# Sequence edits in a minibinder against a bacterial methyltransferase

The target was a bacterial methylated-DNA--[protein]-cysteine S-methyltransferase, or possibly one domain of it.

Target sequence: MILKGTKFQLKVWKYLKSIPKGELRTYSQVAIAIKKPKAVRAVANAIGKNPYAPKIPCHRVIRSDGSLGGYSGKGGINTKRKLLKLEGILL

Starting binder sequence: LDWNLVARALRRAAKREKNPSARRELREWRRLQKLNAAMPSPKPSEETQKIYLRAAKYRARRMKGLSRRNAREVIRATRKVLSQ

The two are predicted to dock like this:
Amino acid sequence: MILKGTKFQLKVWKYLKSIPKGELRTYSQVAIAIKKPKAVRAVANAIGKNPYAPKIPCHRVIRSDGSLGGYSGKGGINTKRKLLKLEGILL
Amino acid sequence: LDWNLVARALRRAAKREKNPSARRELREWRRLQKLNAAMPSPKPSEETQKIYLRAAKYRARRMKGLSRRNAREVIRATRKVLSQ
């Protein structure tokens, strides 16, 4: 799969591909994982601009306070809940 | 994971809760945990378990009028399930 995006977006999206089915990360954890721990807002923006959902699993990232955050794929946050439900995660 | 333990805590909390809106939300949350219990899934990593607990706390905090006693019981049950 060839991904098109900025260098920063590609770094974020490649990390998202590594999050296993049934697992979650927070936006802060993603920022840490790509070695940009202070770039949480930029990470959230890149996750929101993911045009490859759900193959690149942006639905597996939620906020550190436990709220779902957003989902910019078709169907919005309801789709995020459905995708998580299919993976055994009901929040 | 034995999500029925959380569902039972939610049932008890809903029976005790005097605020009608919070009672309705507790019943909805219980329904979700019953669905969780019916789904075969592997135990998630410790990292994901901590996120699950945070999500439960967020949901309880957002329930307008939920009593502190009922919130504590549901969170304690969630923590207990995740520690098994």

All structures and outcomes described here were predicted by computation, and none was measured in an experiment.

Variant 1. Editing alanine 55 to tyrosine and tyrosine 58 to leucine, both in binder helix 3, greatly reduced predicted binding relative to the starting design, which served as the reference. Ala55 had rested against target Gly66, and Tyr58 had covered the target loop from Asp65 to Ser67. The variant had no reliable placement on the target; crowding at 55, loss of the ring at 58, or both could have been responsible.

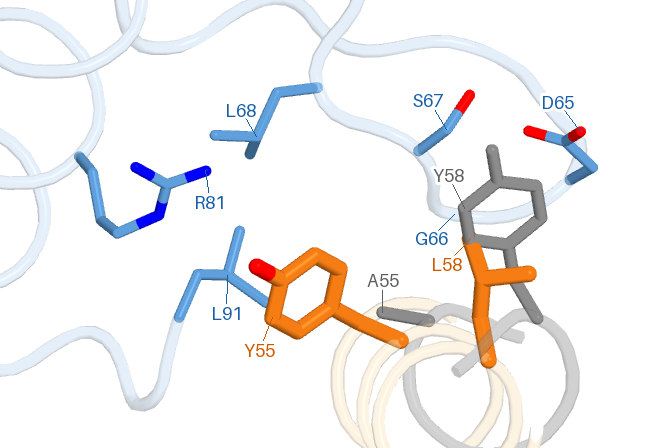
Alanine 55 to tyrosine and tyrosine 58 to leucine (old side chains gray, new orange), with target residues including Asp65, Gly66 and Ser67 in blue. Each close-up shows one of several predicted models, with close polar atoms joined by dashes; some don't hold up in repeat predictions, and the text doesn't count them.

Variant 2. Arginine 61 to proline, in helix 3, scored far below the reference. Arg61 had only grazed target Asp65, yet the binding mode became uncertain. Proline lacks the backbone NH that helical hydrogen bonding requires, so disruption of the helix was a likelier cause than the lost contact.

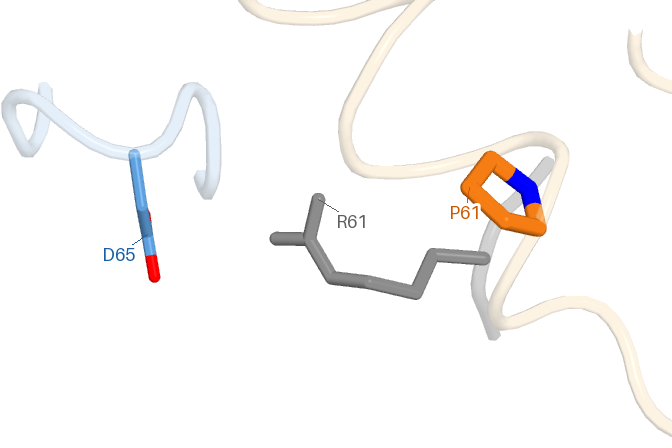
Arginine 61 to proline, overlaid on the reference pose, with target Asp65.

Variant 3. Predicted binding fell sharply with tyrosine 58 to aspartate. The ring that had lain over target Asp65, Gly66 and Ser67 gave way to a short acid, and no dependable complex emerged. Lost packing and repulsion from target Asp65 were both plausible causes.

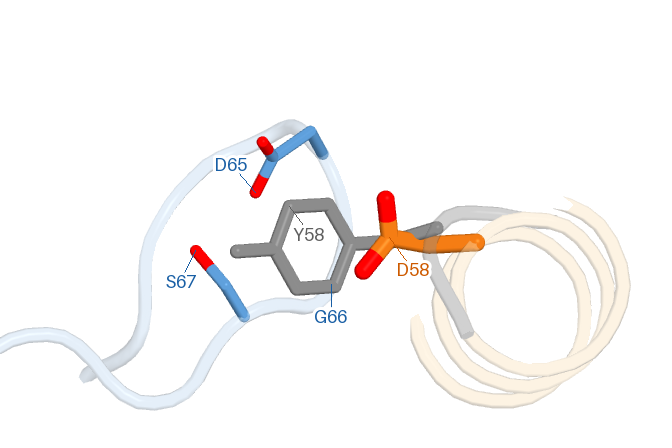
Tyrosine 58 to aspartate, with target Asp65, Gly66 and Ser67.

Variant 4. Isoleucine 51 to asparagine, in helix 3, scored far below the reference. Ile51 had nestled among target Leu24, Arg25, Thr26 and Ile62, whereas the variant could not be docked with confidence. A polar amide probably substituted poorly for a branched hydrocarbon at this partly nonpolar site.

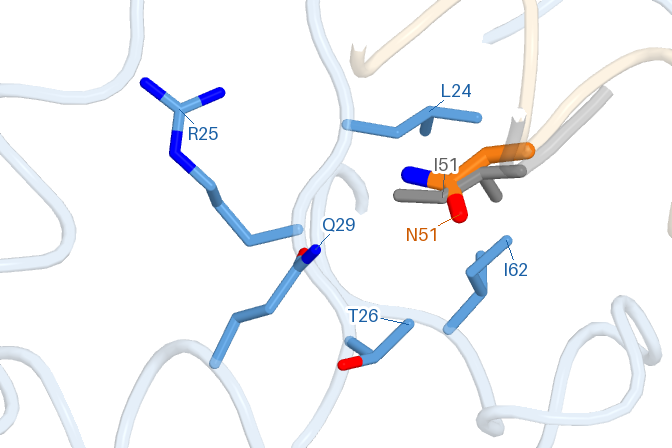
Isoleucine 51 to asparagine, with target Leu24, Arg25, Thr26 and Ile62.

Variant 5. Asparagine 36 to arginine, in helix 2, improved predicted binding. Arg36 kept the packing against target Leu90 and added a hydrogen bond to its backbone, probably helped by the longer reach of the side chain. Binder Tyr52 also gained contact with target Leu24. This variant became the reference.

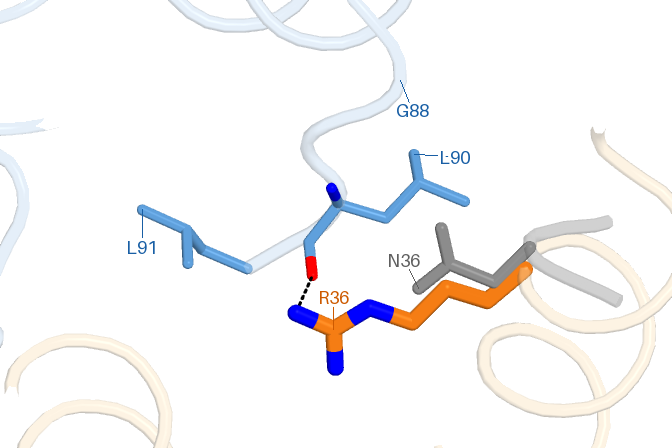
Asparagine 36 to arginine, with target Gly88, Leu90 and Leu91.

Variant 6. Leucine 32 to isoleucine, in helix 2, left predicted binding essentially unchanged. Contact with target Leu90 loosened, while binder Ala55 gained packing against target Leu91 and binder Arg59 bonded to that residue's backbone. These shifts may have offset one another, and the edit was not kept.

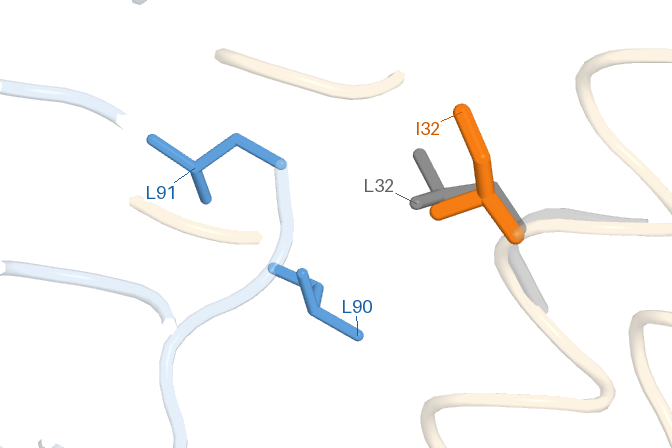
Leucine 32 to isoleucine, with target Leu90 and Leu91.

Variant 7. The pair leucine 32 to glutamate and glutamate 47 to alanine scored below the reference. Glu32 only brushed target Leu90 and Leu91. In helix 3, Ala47 gave up the salt bridge to target Arg25 and the packing against it and target Gln29, and packing thinned elsewhere too. Either edit could have caused the decline.

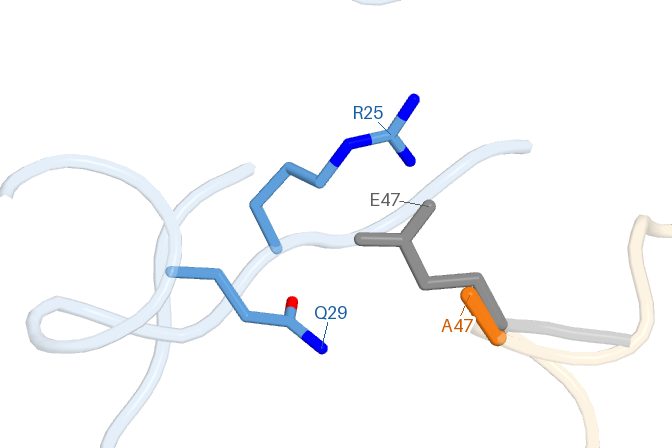
Glutamate 47 to alanine, with target Arg25 and Gln29.

Variant 8. Together, arginine 36 to glutamine and tyrosine 52 to methionine scored above the reference. Gln36 still lay against target Leu90, but its hydrogen bond went to the backbone of target Gly88. In helix 3, Tyr52 had contacted target Leu24, Ile89 and Leu91, whereas Met52 only skimmed the first. With other packing also lost, the contacts did not explain the gain, and neither edit could be credited alone. Both were carried into the new reference.

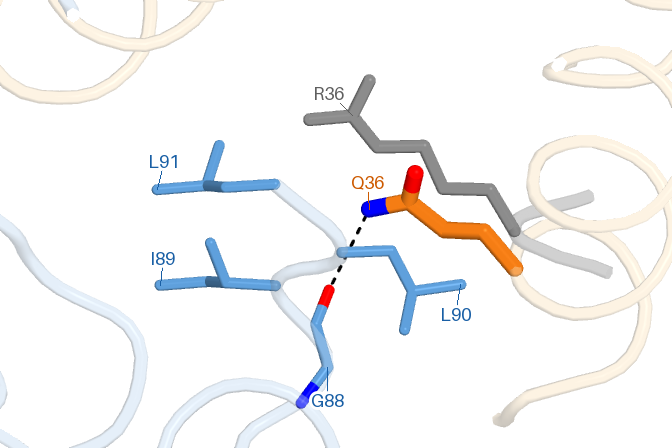
Arginine 36 to glutamine, with target Gly88, Ile89, Leu90 and Leu91.

Variant 9. Tyrosine 58 to histidine scored about level with the reference. His58 preserved the contacts with target Gly66 and Ser67, which, given the aspartate result, suggested that a flat ring mattered more than the tyrosine hydroxyl. Tyr58 was retained.

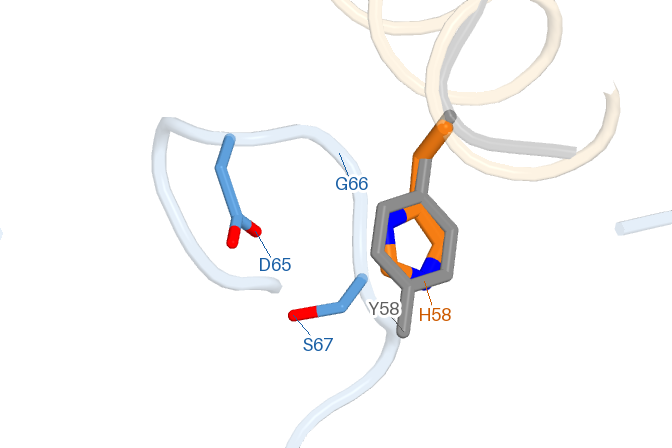
Tyrosine 58 to histidine, with target Asp65, Gly66 and Ser67.

Variant 10. With methionine 52 to arginine, predicted binding was greatly reduced. Arg52 made only glancing contacts with target Leu24, as Met52 had, and with target Gly88 through Leu91. Although binder Leu32 and Arg59 gained packing, a charge without a partner among these nonpolar residues was probably costly.

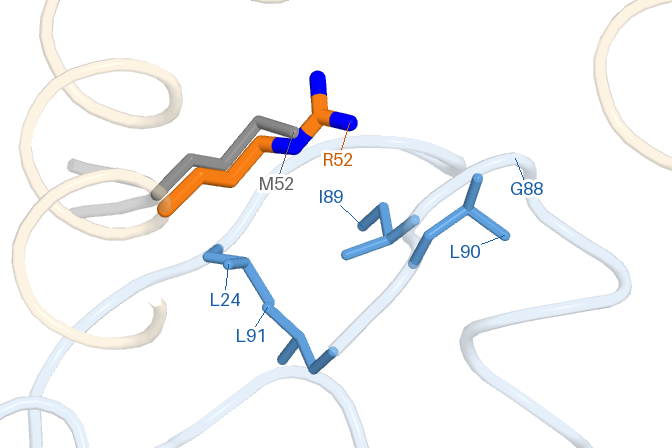
Methionine 52 to arginine, with target Leu24 and Gly88 through Leu91.

Variant 11. Serine 41 to proline, in the loop between helices 2 and 3, scored far below the reference. Pro41 sat against target Gly88, which serine had scarcely reached, and binder Leu32 and Arg59 gained contacts, but binder Gln36 lost its packing against target Leu90. The rigid proline may have forced an unfavorable loop shape.

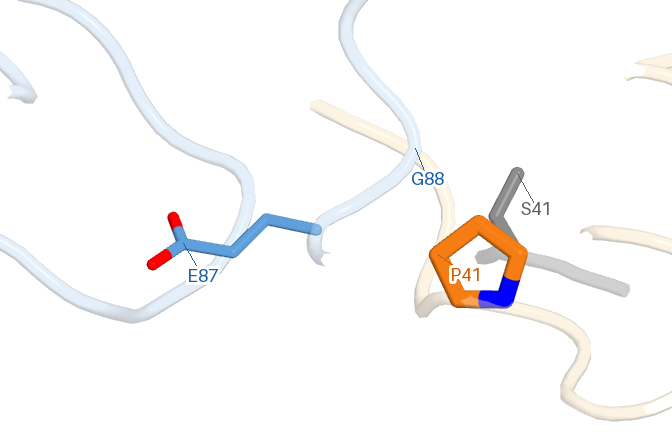
Serine 41 to proline, with target Glu87 and Gly88.

Variant 12. A large reduction in predicted binding followed isoleucine 51 to glutamate. No well-defined complex was obtained, probably because the site formed by target Leu24, Arg25, Thr26 and Ile62 would strip water from the carboxylate. The nearby arginine apparently could not compensate.

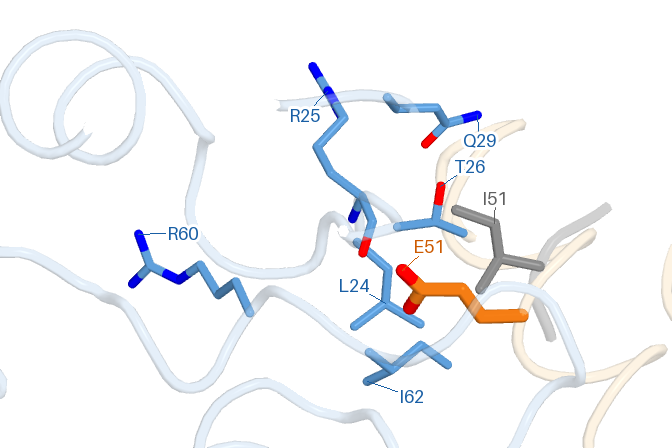
Isoleucine 51 to glutamate, overlaid on the reference pose, with target Leu24, Arg25, Thr26 and Ile62.

Variant 13. Predicted binding was about the same after glutamine 36 to valine. Val36 packed against target Gly88 instead of hydrogen bonding to it. Binder Leu32 and Gln33 took over the contact with target Leu90, and binder Met39 reached target Leu86. The hydrogen bond thus appeared replaceable, but the reference kept Gln36.

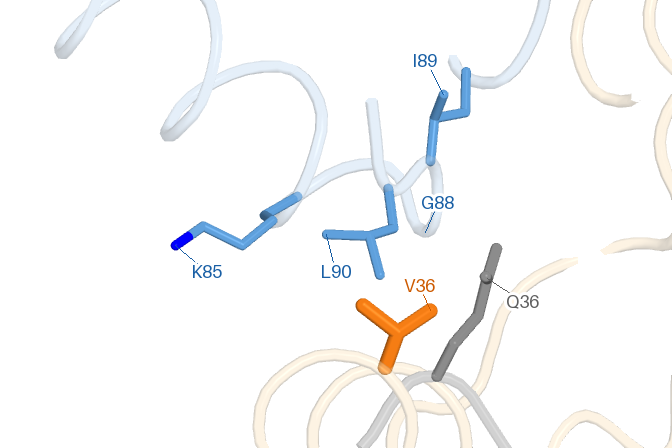
Glutamine 36 to valine, with target Lys85, Gly88, Ile89 and Leu90.

Variant 14. Alanine 7 to valine, in helix 1, combined with methionine 52 to tyrosine, scored far below the reference. Neither residue at position 7 had a steady target contact. Tyr52 packed against target Ile89, Leu90 and Leu91 and bonded to the Leu90 backbone, and binder Glu28 gained a salt bridge to target Lys85, although binder Gln36 lost its packing on target Leu90. These mostly richer contacts did not explain the drop, and strain from Val7 within the binder could not be excluded.

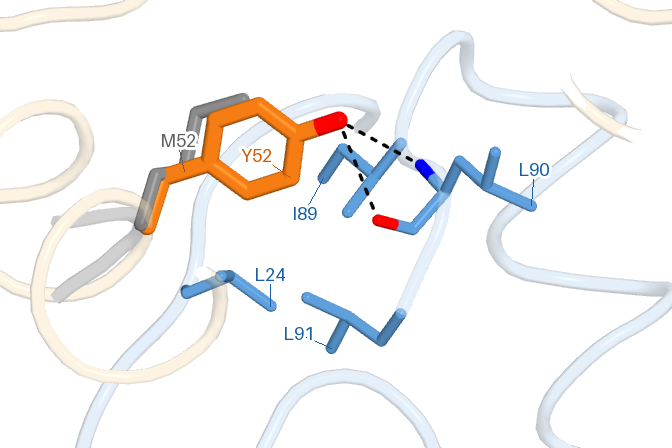
Methionine 52 to tyrosine, with target Leu24, Ile89, Leu90 and Leu91.

Variant 15. Threonine 48 to tryptophan, in helix 3, severely reduced predicted binding. Thr48 had fitted against target Glu23 and Leu24, hydrogen bonding to the former and to the backbone of the latter. The variant's position on the target was unresolved, consistent with a bulky indole that could neither fit nor replace the hydroxyl.

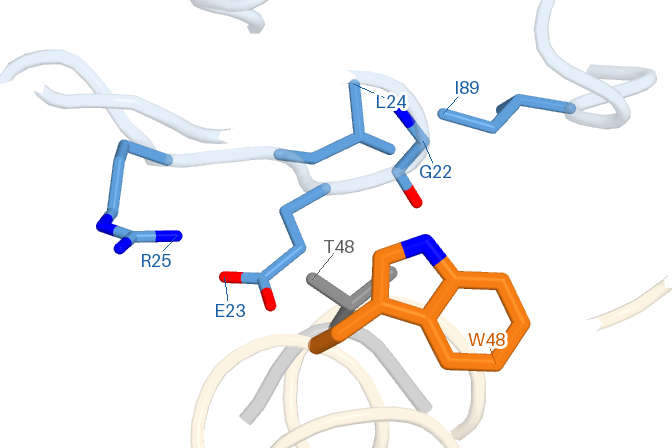
Threonine 48 to tryptophan, with target Gly22 through Arg25 and Ile89.

Variant 16. Proline 40 to asparagine, in the loop after helix 2, scored above the reference. Neither residue made a lasting contact with the target, so the contacts offered no explanation. A less constrained loop may have let the helices settle more favorably. This variant became the reference.

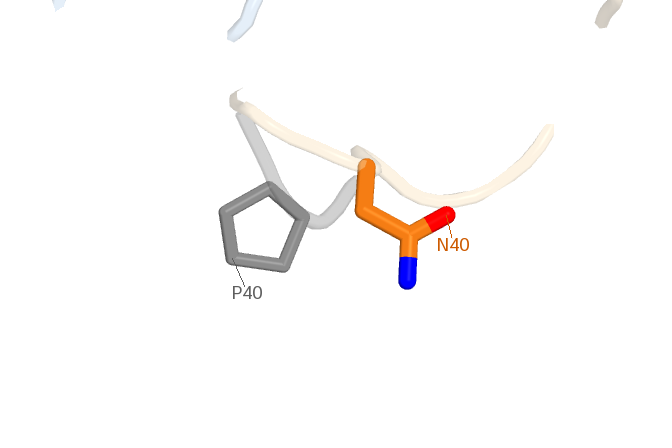
Proline 40 to asparagine, with no target residue near enough to be drawn.

Variant 17. Predicted binding was greatly reduced by isoleucine 51 to lysine. No credible bound arrangement replaced the packing against target Leu24, Arg25, Thr26 and Ile62. As asparagine and glutamate had behaved alike, loss of hydrophobic fit was a likelier cause than the sign of the charge.

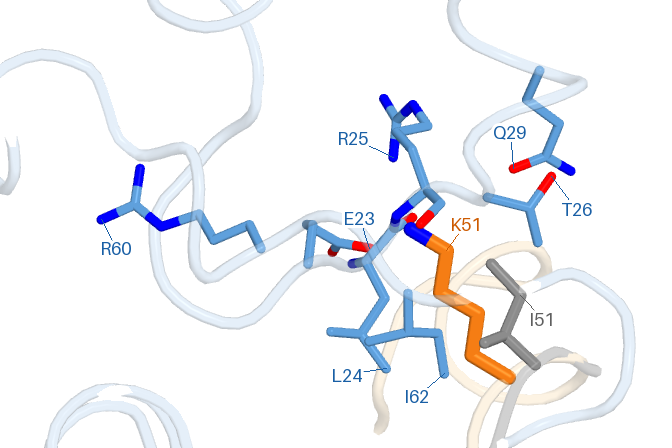
Isoleucine 51 to lysine, overlaid on the reference pose, with target Leu24, Arg25, Thr26 and Ile62.

Variant 18. Lysine 50 to alanine with arginine 54 to glutamate, both in helix 3, scored far below the reference. Position 50 had no stable target contact before or after. Arg54 had donated a hydrogen bond to the backbone of target Ser64, whereas Glu54 lay against target Ile32 in a different binding pose. Losing that donor may have displaced the binder, although the edits were not separated.

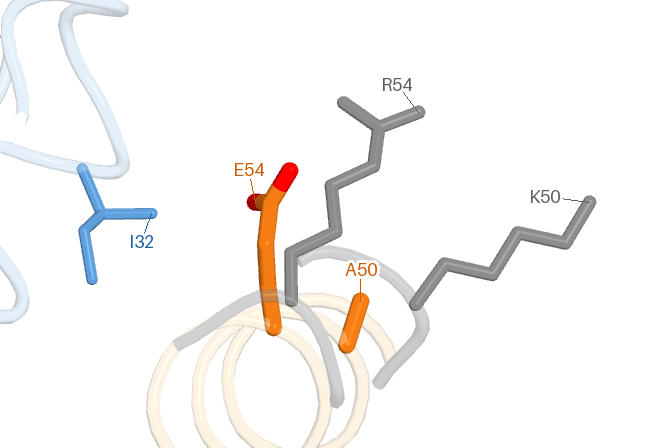
Arginine 54 to glutamate and lysine 50 to alanine, with the reference overlaid on the variant's pose, beside target Ile32.

Variant 16 was the best design overall and scored far above the start, with a confidently predicted interface. It carried asparagine 36 to glutamine, proline 40 to asparagine and tyrosine 52 to methionine.

Final binder sequence: LDWNLVARALRRAAKREKNPSARRELREWRRLQKLQAAMNSPKPSEETQKIMLRAAKYRARRMKGLSRRNAREVIRATRKVLSQ

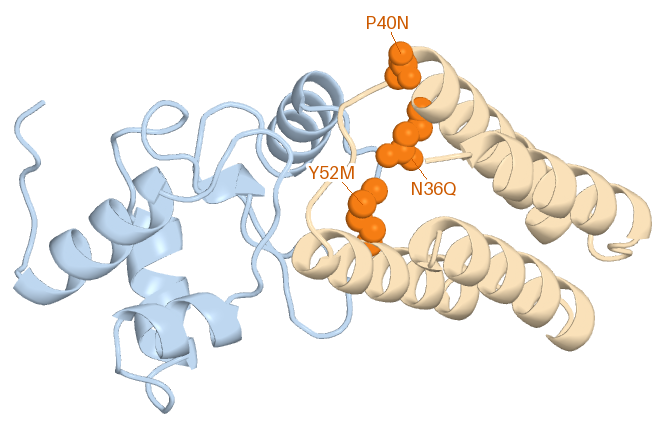
The final complex, with the target pale blue, the binder pale orange and side chains that differ from the start as orange spheres.

The predictions favored an interface carried by binder helix 3: a small hydrogen-bonding residue at 48 for target Glu23 and Leu24, a hydrophobic one at 51 for target Leu24 and Ile62, and an aromatic ring at 58 over target Gly66 and Ser67. Paired edits gave weaker support for keeping binder Glu47, Arg54 and a small residue at 55. Near target Gly88 and Leu90, glutamine or valine served at binder position 36, alongside methionine at 52 and asparagine at 40. The predictions disfavored polar or charged residues at 51, tryptophan at 48, arginine at 52, aspartate at 58, and proline at 40, 41 or 61.